The surface this binder covers is a mostly greasy groove with charged edges, on a cytoplasmic protein from Erysipelotrichaceae. Every binding outcome described here is computed by a model, not measured in an experiment, and the same is true of the structures.

Target sequence: MVTDKLEKLKERINNPDFLNNKGLSNEVGIHVFCYDPKEEMIVKDFVRRLKNDHSLNCHIVEFDLYKSFLKALENEGILDEVAEVEREVSKEELLDSLDTDLEALMEAAEIGDLELGKDLLLLTGIGDVFPFVRAHYVLNALQQEVEVPVIAFYPGTYNGRDLKLFNKIDDKNYYRAFSLF

Starting binder sequence: MFYILNYYTFRVIDRMEGDEDELEEFLKNLFFKAEAFIKEKKEEGDISEDELEEELDEFLKKQVDEFLEKQ

Folding the sequences together gives this model.
């Protein structure tokens, strides 16, 4: 059951070895927690509770891709234009003008410097932001940009190589993450 | 609000068989339609957040049902 896996995840994130990326053979601690898309509300509630749990040995930093995407649109003054676009060509041009690289999304999310051994980055909103931001792009960029452990909550499957969003959408190969549970 | 759109996104993906490009185009258009709907309702004035959510849910359900029936 997903709740059993979530409780085990809570135990792992309190482990200083996990928080310091120990035992990963020089790999960045990019971890994928897969769940059945129908369990989305359970997972979202768990993340909310973690953020409010002051007993943890780590500081939870949530990077919600959908909220970040919306904030980026708002910051660029584009969100109102989205509501008024009538033509397909104009829609694609508007989306192409938005900077959705990792740095822009993290800035929109107000994520600052992260400290190894203290901060744990939770990547959320992967299902919500499809198709505007793809999970494989973000995971690949995070692997190069952060040193803290990352847990990506992925509504689908990951077999250590292939990501499949909602169990149906090929989300490109990503080789550098560890599958949790 | 976030959950409403995600629910319909998942429903379309779960039930659609076929071209990923068509799926992505529909989902992008659904987002644009949702934002336009929200803006119109707020401009009409005096709508509560709960009423907006209910009306948005009905609107999105219609868009998704019509799309899936054409598949």
């Amino acid at each position: 059951m997903v709740t059993d896996k979530l409780e085990k995840l809570k135990e792992r994130i309190n482990n200083p070895d996990f928080l310091n990326n120990k035992g990963l053979s020089n790999e960045v601690g990019i971890h994928v927690f897969c769940y059945d898309p129908k369990e989305e509300m359970i997972v979202k509630d768990f993340v909310r509770r973690l953020k409010n749990d002051h007993s943890l040995n780590c500081h939870i930093v949530e990077f919600d891709l959908y909220k970040s995407f919306l904030k980026a649109l708002e910051n660029e003054g584009i969100l109102d234009e989205v509501a008024e676009v009538e033509r397909e060509v104009s829609k694609e041009e508007l989306l192409d003008s938005l900077d959705t690289d990792l740095e822009a999304l993290m800035e929109a999310a107000e994520i600052g410097d992260l400290e190894l051994g203290k901060d744990l980055l939770l990547l959320t909103g992967i299902g919500d932001v499809f198709p505007f931001v793809r999970a494989h792009y973000v995971l690949n960029a995070l692997q190069q940009e952060v040193e803290v452990p990352v847990i990506a909550f992925y509504p689908g499957t990951y077999n250590g190589r292939d990501l499949k969003l909602f169990n149906k959408i090929d989300d490109k190969n990503y080789y550098r993450a560890f599958s949790l549970f | 609000m976030f959950y409403i759109l995600n629910y319909y996104t998942f429903r379309v993906i779960d039930r659609m068989e076929g071209d990923e490009d068509e799926l992505e185009e529909f989902l992008k258009n659904l987002f644009f339609k949702a934002e336009a709907f929200i803006k119109e309702k707020k401009e009409e004035g005096d709508i509560s957040e709960d009423e907006l959510e209910e009306e948005l849910d009905e609107f999105l359900k219609k868009q998704v049902d019509e799309f899936l029936e054409k598949q």

Helices of the target supply Y66, F69, L70, L73, L79, V82, L94 and L95 to the groove, loops add P37, F130, P131, F132 and F166, and a strand adds K168 and I169. Around them sit charged residues such as E40, E88, K91, D128 and R134. The binder is a 71-residue minibinder. Its helix 1 lays F2, N6, F10 and I13 along the target, and its helix 2 adds E24, L27, K28, F31, F32 and E35. Each variant below is compared with the parent sequence, meaning the best design so far.

The first variant carries one change, E24->W, in helix 2. It is predicted to show much weaker binding than the parent sequence, which stays in place. The binder's E24 rests against the target's P131 and forms a salt bridge with R134. The model gives W24 no dependable position, so its new contacts cannot be read. A likely reason for the loss is charge: tryptophan is neutral and cannot form a salt bridge with R134.

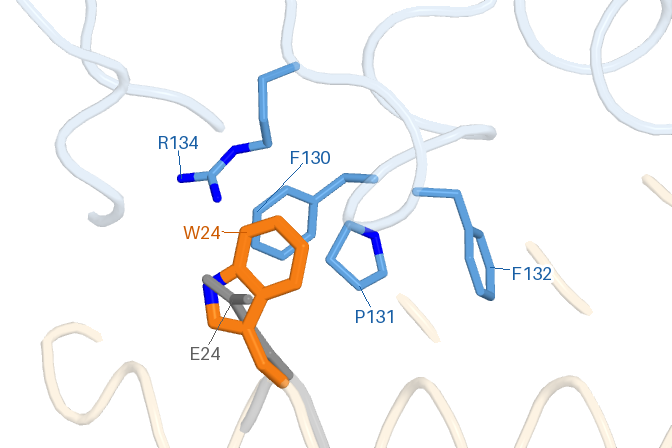
E24->W laid onto the earlier design's pose, near target residues F130, P131, F132 and R134 (old side chain gray, new one orange, target residues blue). Only one of the repeated predictions is pictured each time, with dashes for its possible hydrogen bonds; the text counts only contacts that most of the models share.

Entry — L23->I, helix 2 of the binder against the target: no real change from the parent sequence is predicted, and L23 is kept. L23 only grazes the target's F130 and I169, and I23 has no lasting contact at all. Elsewhere, the binder's L5 reaches Y66 and N6 reaches E40. Swapping one aliphatic side chain for another of equal size probably matters little where contact is this light.

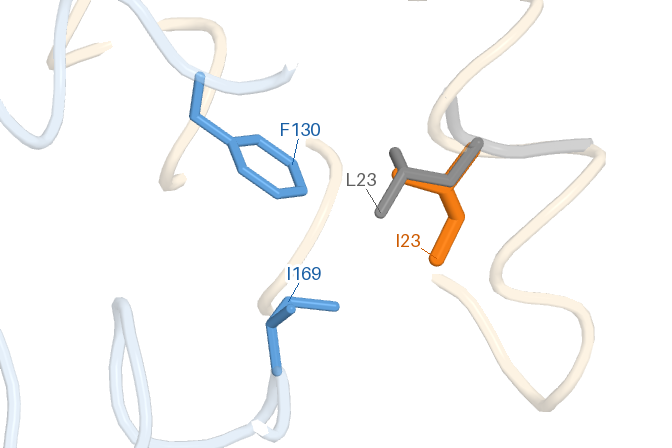
L23->I, with target residues F130 and I169.

When introduced into this binder, F2->P, near the start of helix 1, is predicted to improve binding, and P2 joins the parent sequence. F2 lies on the target's Y66, K67 and L70; P2 keeps Y66, gives up the other two and touches D128. Nearby, the binder's N6 gains E40 and F166 but stops resting on D128. In helix 2, F32 picks up L73 as F31 lets it go, and L27 loses P131. These mixed shifts do not clearly explain the gain.

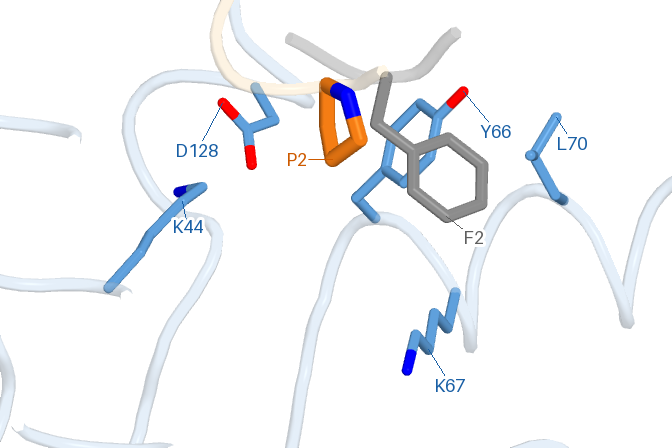
F2->P, with target residues K44, Y66, K67, L70 and D128.

The next variant pairs F10->V in helix 1 with F32->D in helix 2. It is predicted to show far weaker binding than the parent sequence, which is retained. F10 touches the target's P37, K38 and F166, and V10 loses K38. F32 sits among L73, L79, V82, L95 and F132; D32 exchanges all of them for a salt bridge with K91. The binder's P2 also loses Y66 and D128. An acid is probably a poor replacement for an aromatic ring in so greasy a place, though the two changes cannot be separated.

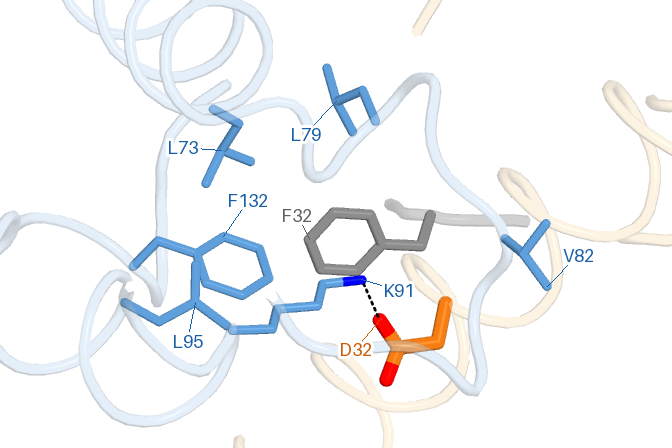
F32->D, with target residues L73, L79, V82, K91, L95 and F132.

Entry — M16->I, in the loop between the binder's helices: predicted binding is about level with the parent sequence, and M16 stays. M16 has only slight contact with the target's K168, while the backbone of I16 hydrogen-bonds to that residue. Farther away, the binder's Y3 trades M41 for K67 and a hydrogen bond to D64, while N6 loses its hydrogen bond to D128. These gains and losses may roughly cancel.

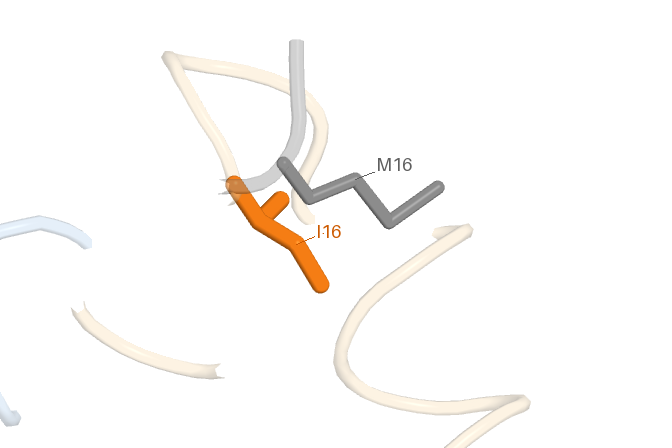
M16->I, with no target residue close enough to be drawn.

When introduced together into helix 2, E20->Q and K28->M are predicted to improve binding, and both are carried forward. Residue 20 touches the target's I169 only lightly before and after. K28 bridges to E92 and lies on P131 and F132. M28 gives up the bridge, keeps P131 and F132, and adds K91, L94 and L95. The binder's D21 and E24 now also form salt bridges with K91. Methionine's long, nonpolar side chain probably suits this greasy patch better than a charged one, but the pair was not tested apart.

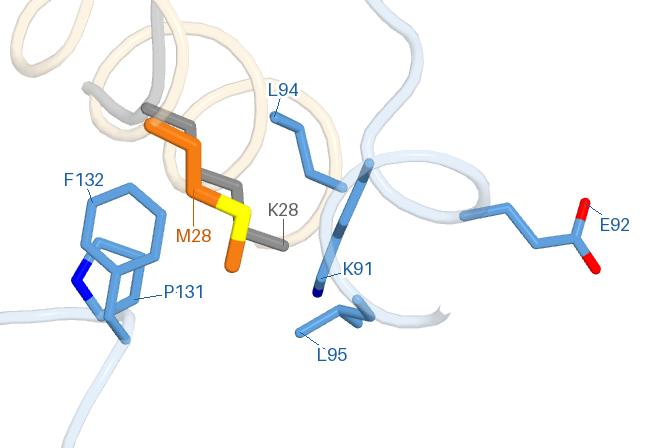
K28->M, with target residues K91, E92, L94, L95, P131 and F132.

Now P2->I in helix 1 is combined with E25->K in helix 2. The variant is predicted to show weaker binding than the parent sequence, which stands. I2 touches the same target residues as P2, Y66 and D128. E25 lies on S90 and K91, and its side chain hydrogen-bonds to the backbone of K91; K25 turns to a salt bridge with E88 instead. The binder's N29 also loses its hydrogen bond to the backbone of V89. The new charge pair perhaps does not repay the lost hold on S90 and K91, although P2->I may share the blame.

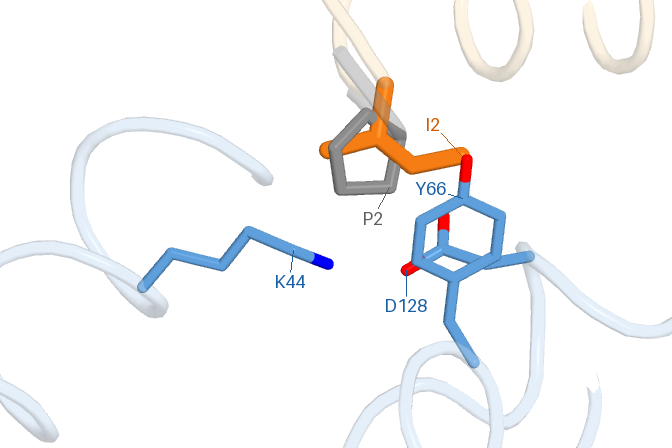
P2->I, with target residues K44, Y66 and D128.

Entry — M16->D with E24->W, loop and helix 2 of the binder: a large predicted regression, and the parent sequence remains. D16 makes no steady contact. In this parent, E24 touches the target's K91, F130 and P131 and bridges to both K91 and R134. W24 merely skims the first three and has neither bridge. Loss of the negative charge between two positive residues is again the likely problem, in keeping with the earlier test of E24->W alone.

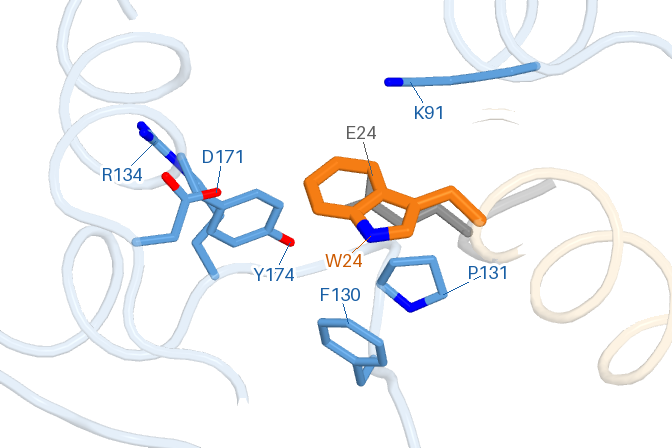
E24->W, with target residues K91, F130, P131, R134, D171 and Y174.

When introduced into helix 2, D21->P and M28->A together are predicted to impair binding, and neither is kept. D21 has a salt bridge with the target's K91, while P21 has no steady contact. M28 spans K91, L94, L95, P131 and F132, of which A28 holds only F132. The binder's E25 also loses its hydrogen bond to the backbone of K91. Alanine is probably too short to cover the patch, but the lost D21 bridge may count as well.

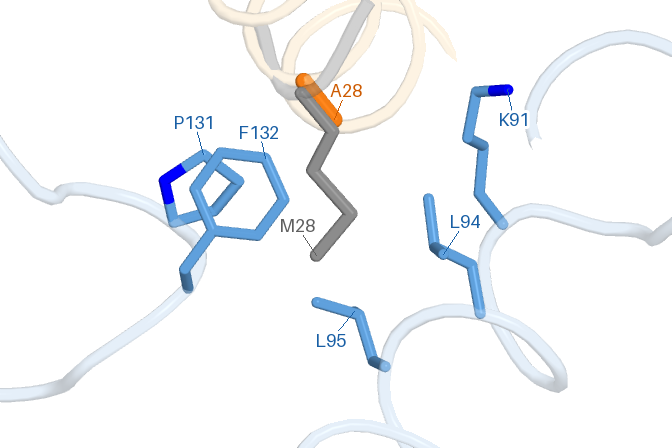
M28->A, with target residues K91, L94, L95, P131 and F132.

Two neighbors in helix 2 change next, E35->W and A36->R. This variant is predicted to show weaker binding than the parent sequence, which is unchanged. E35 hydrogen-bonds to the target's Y66 and lies on L70 and L79. W35 keeps both leucines and adds D80 and A83, but loses the hydrogen bond. A36 sits on A83, whereas R36 makes only passing contact with A83 and E84. Two much larger side chains may crowd this spot; which one costs more is unknown.

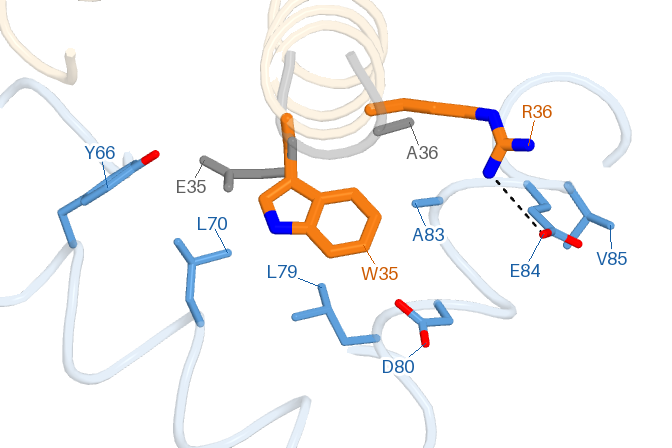
E35->W and A36->R, with target residues Y66, L70, L79, D80, A83, E84 and V85.

Entry — I13->V in helix 1 with M28->K in helix 2: a large predicted regression from the parent sequence, which keeps I13 and M28. I13 touches the target's F130, F166, K168 and I169. V13 loses F130, though its backbone gains a hydrogen bond to K168. K28 regains the bridge to E92 but drops K91, L94 and L95, and the binder's D21 and E24 lose their bridges to K91. Less greasy contact at both positions is a plausible cause, with the shares unresolved.

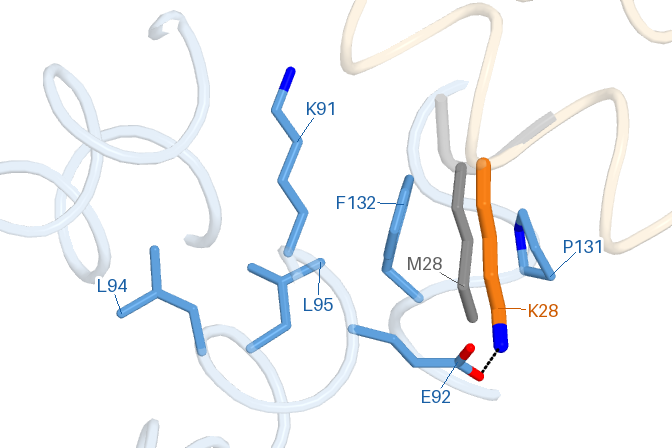
M28->K, with target residues K91, E92, L94, L95, P131 and F132.

When introduced together, I13->L in helix 1 and E40->R in helix 2 are predicted to impair binding severely, so the parent sequence holds. L13 keeps the target's F166 and I169 but loses F130 and K168. The binder's residue 40 has no steady contact in either form. Leucine matches isoleucine in size but branches differently, so shape may matter at position 13. The contacts point there, yet they do not rule out a cost from reversing the charge at 40.

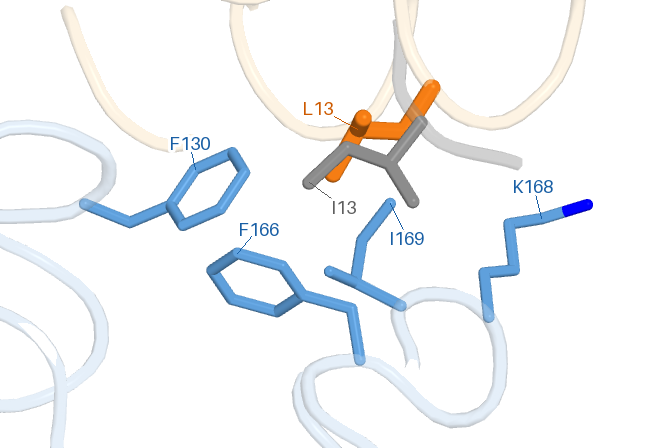
I13->L, with target residues F130, F166, K168 and I169.

The next pair is N6->Y in helix 1 and E35->H in helix 2. The variant is predicted to show stronger binding than the parent sequence, and both changes are adopted. N6 lies on the target's E40 and F166 and hydrogen-bonds to D128. Y6 gives up that bond, hydrogen-bonds to E40 and to the backbone of P37, and also covers P37, G127 and P155. H35 keeps the hydrogen bond to Y66 and the contacts with L70 and L79, now resting on Y66 too. Tyrosine probably helps by offering both a broad ring and a polar hydroxyl, but the histidine may contribute.

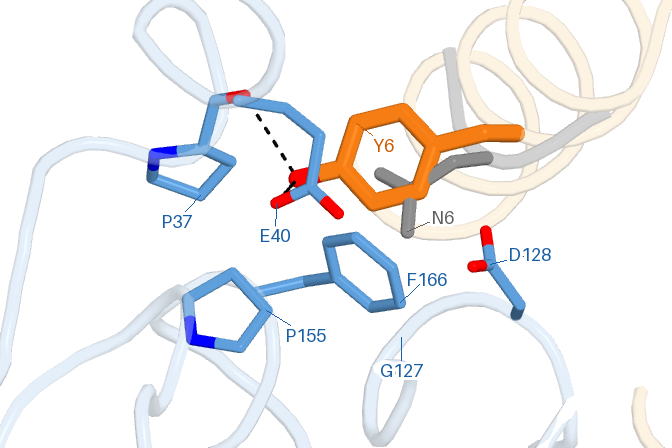
N6->Y, with target residues P37, E40, G127, D128, P155 and F166.

Entry — E25->W with L27->Y, helix 2 of the binder: a large predicted regression, and the parent sequence stays. W25 touches more of the target, namely V85, R87, S90, K91 and L94, but lacks E25's hydrogen bond to the backbone of K91. Y27 meets F130 just as L27 does. Meanwhile the binder's Y6 loses P37, P155 and its hydrogen bond to E40. Added contact evidently does not guarantee a better prediction; the lost polar contacts may outweigh it.

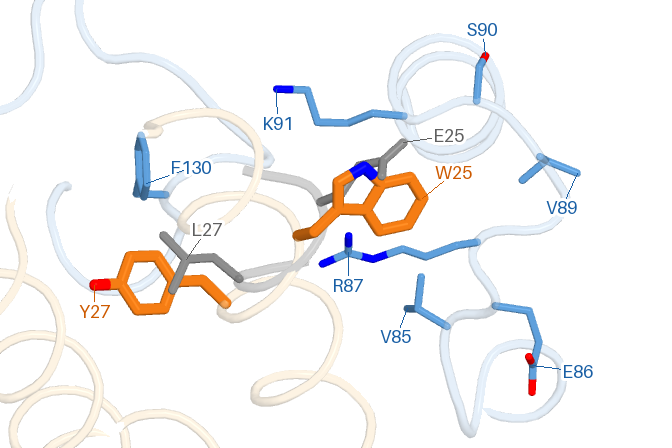
E25->W and L27->Y, with target residues V85, E86, R87, V89, S90, K91 and F130.

When introduced into this binder, T9->K in helix 1 and E25->D in helix 2 are together predicted to leave binding about the same, and the parent sequence is kept. T9 touches the target's F166. K9 does too, and its side chain hydrogen-bonds to the backbone of G127, D128 and F130. D25, one carbon shorter than E25, has no steady contact, and the binder's Y6 loses P37 and P155. The new bonds and the losses may offset each other.

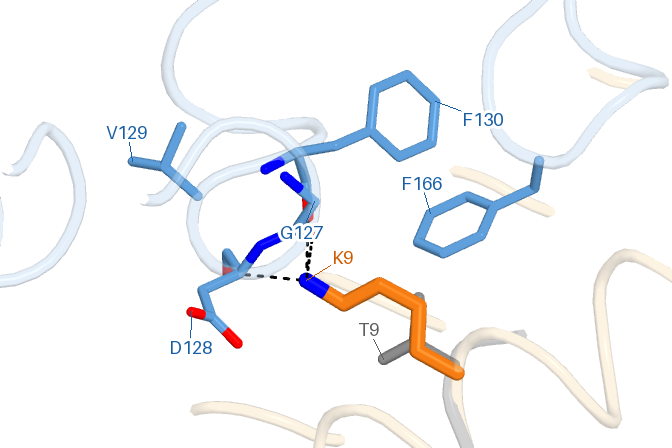
T9->K, with target residues G127, D128, V129, F130 and F166.

The best design overall therefore carries P2, Y6, Q20, M28 and H35, and is predicted to bind far better than the starting binder.

Final binder sequence: MPYILYYYTFRVIDRMEGDQDELEEFLMNLFFKAHAFIKEKKEEGDISEDELEEELDEFLKKQVDEFLEKQ

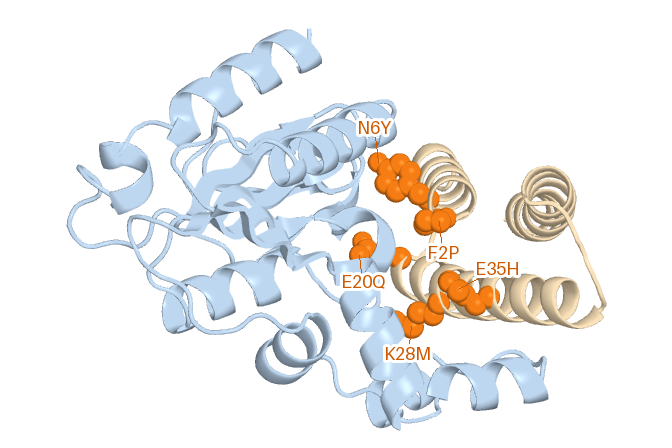
The whole final complex, with the target pale blue, the binder pale orange and the side chains that differ from the start shown as orange spheres.

What do the predictions favor against this target? In the binder's helix 2, they favor greasy side chains facing the groove: F31 and F32 among Y66, L70, L73, L79 and F132, and a long, flexible M28 over L94, L95, P131 and F132. Lysine and alanine at 28 both appear in weaker variants, though always beside another change. In helix 1, isoleucine looks best at 13, since valine and leucine each accompany large losses, and Y6 seems well placed to combine ring contact with hydrogen bonds near P37 and E40.

Charge matters at the rim. Keeping an acid at 24, near K91 and R134, is the firmest lesson, because tryptophan fails there in the model even as a lone change. An acid also seems preferable at 25, where lysine and tryptophan accompany losses while aspartate, tested beside T9->K, comes out level. At 35, a side chain that can hydrogen-bond to Y66 looks better than tryptophan, and small A36 seems to suit its place on A83. Proline outperforms phenylalanine at 2 in the model, for reasons the contacts leave open. Positions 16 and 23 tolerate isoleucine and show little to gain from it. The main things to avoid appear to be a charge placed in the groove, excess bulk around 35 and 36, and extra contact bought by giving up a salt bridge or hydrogen bond.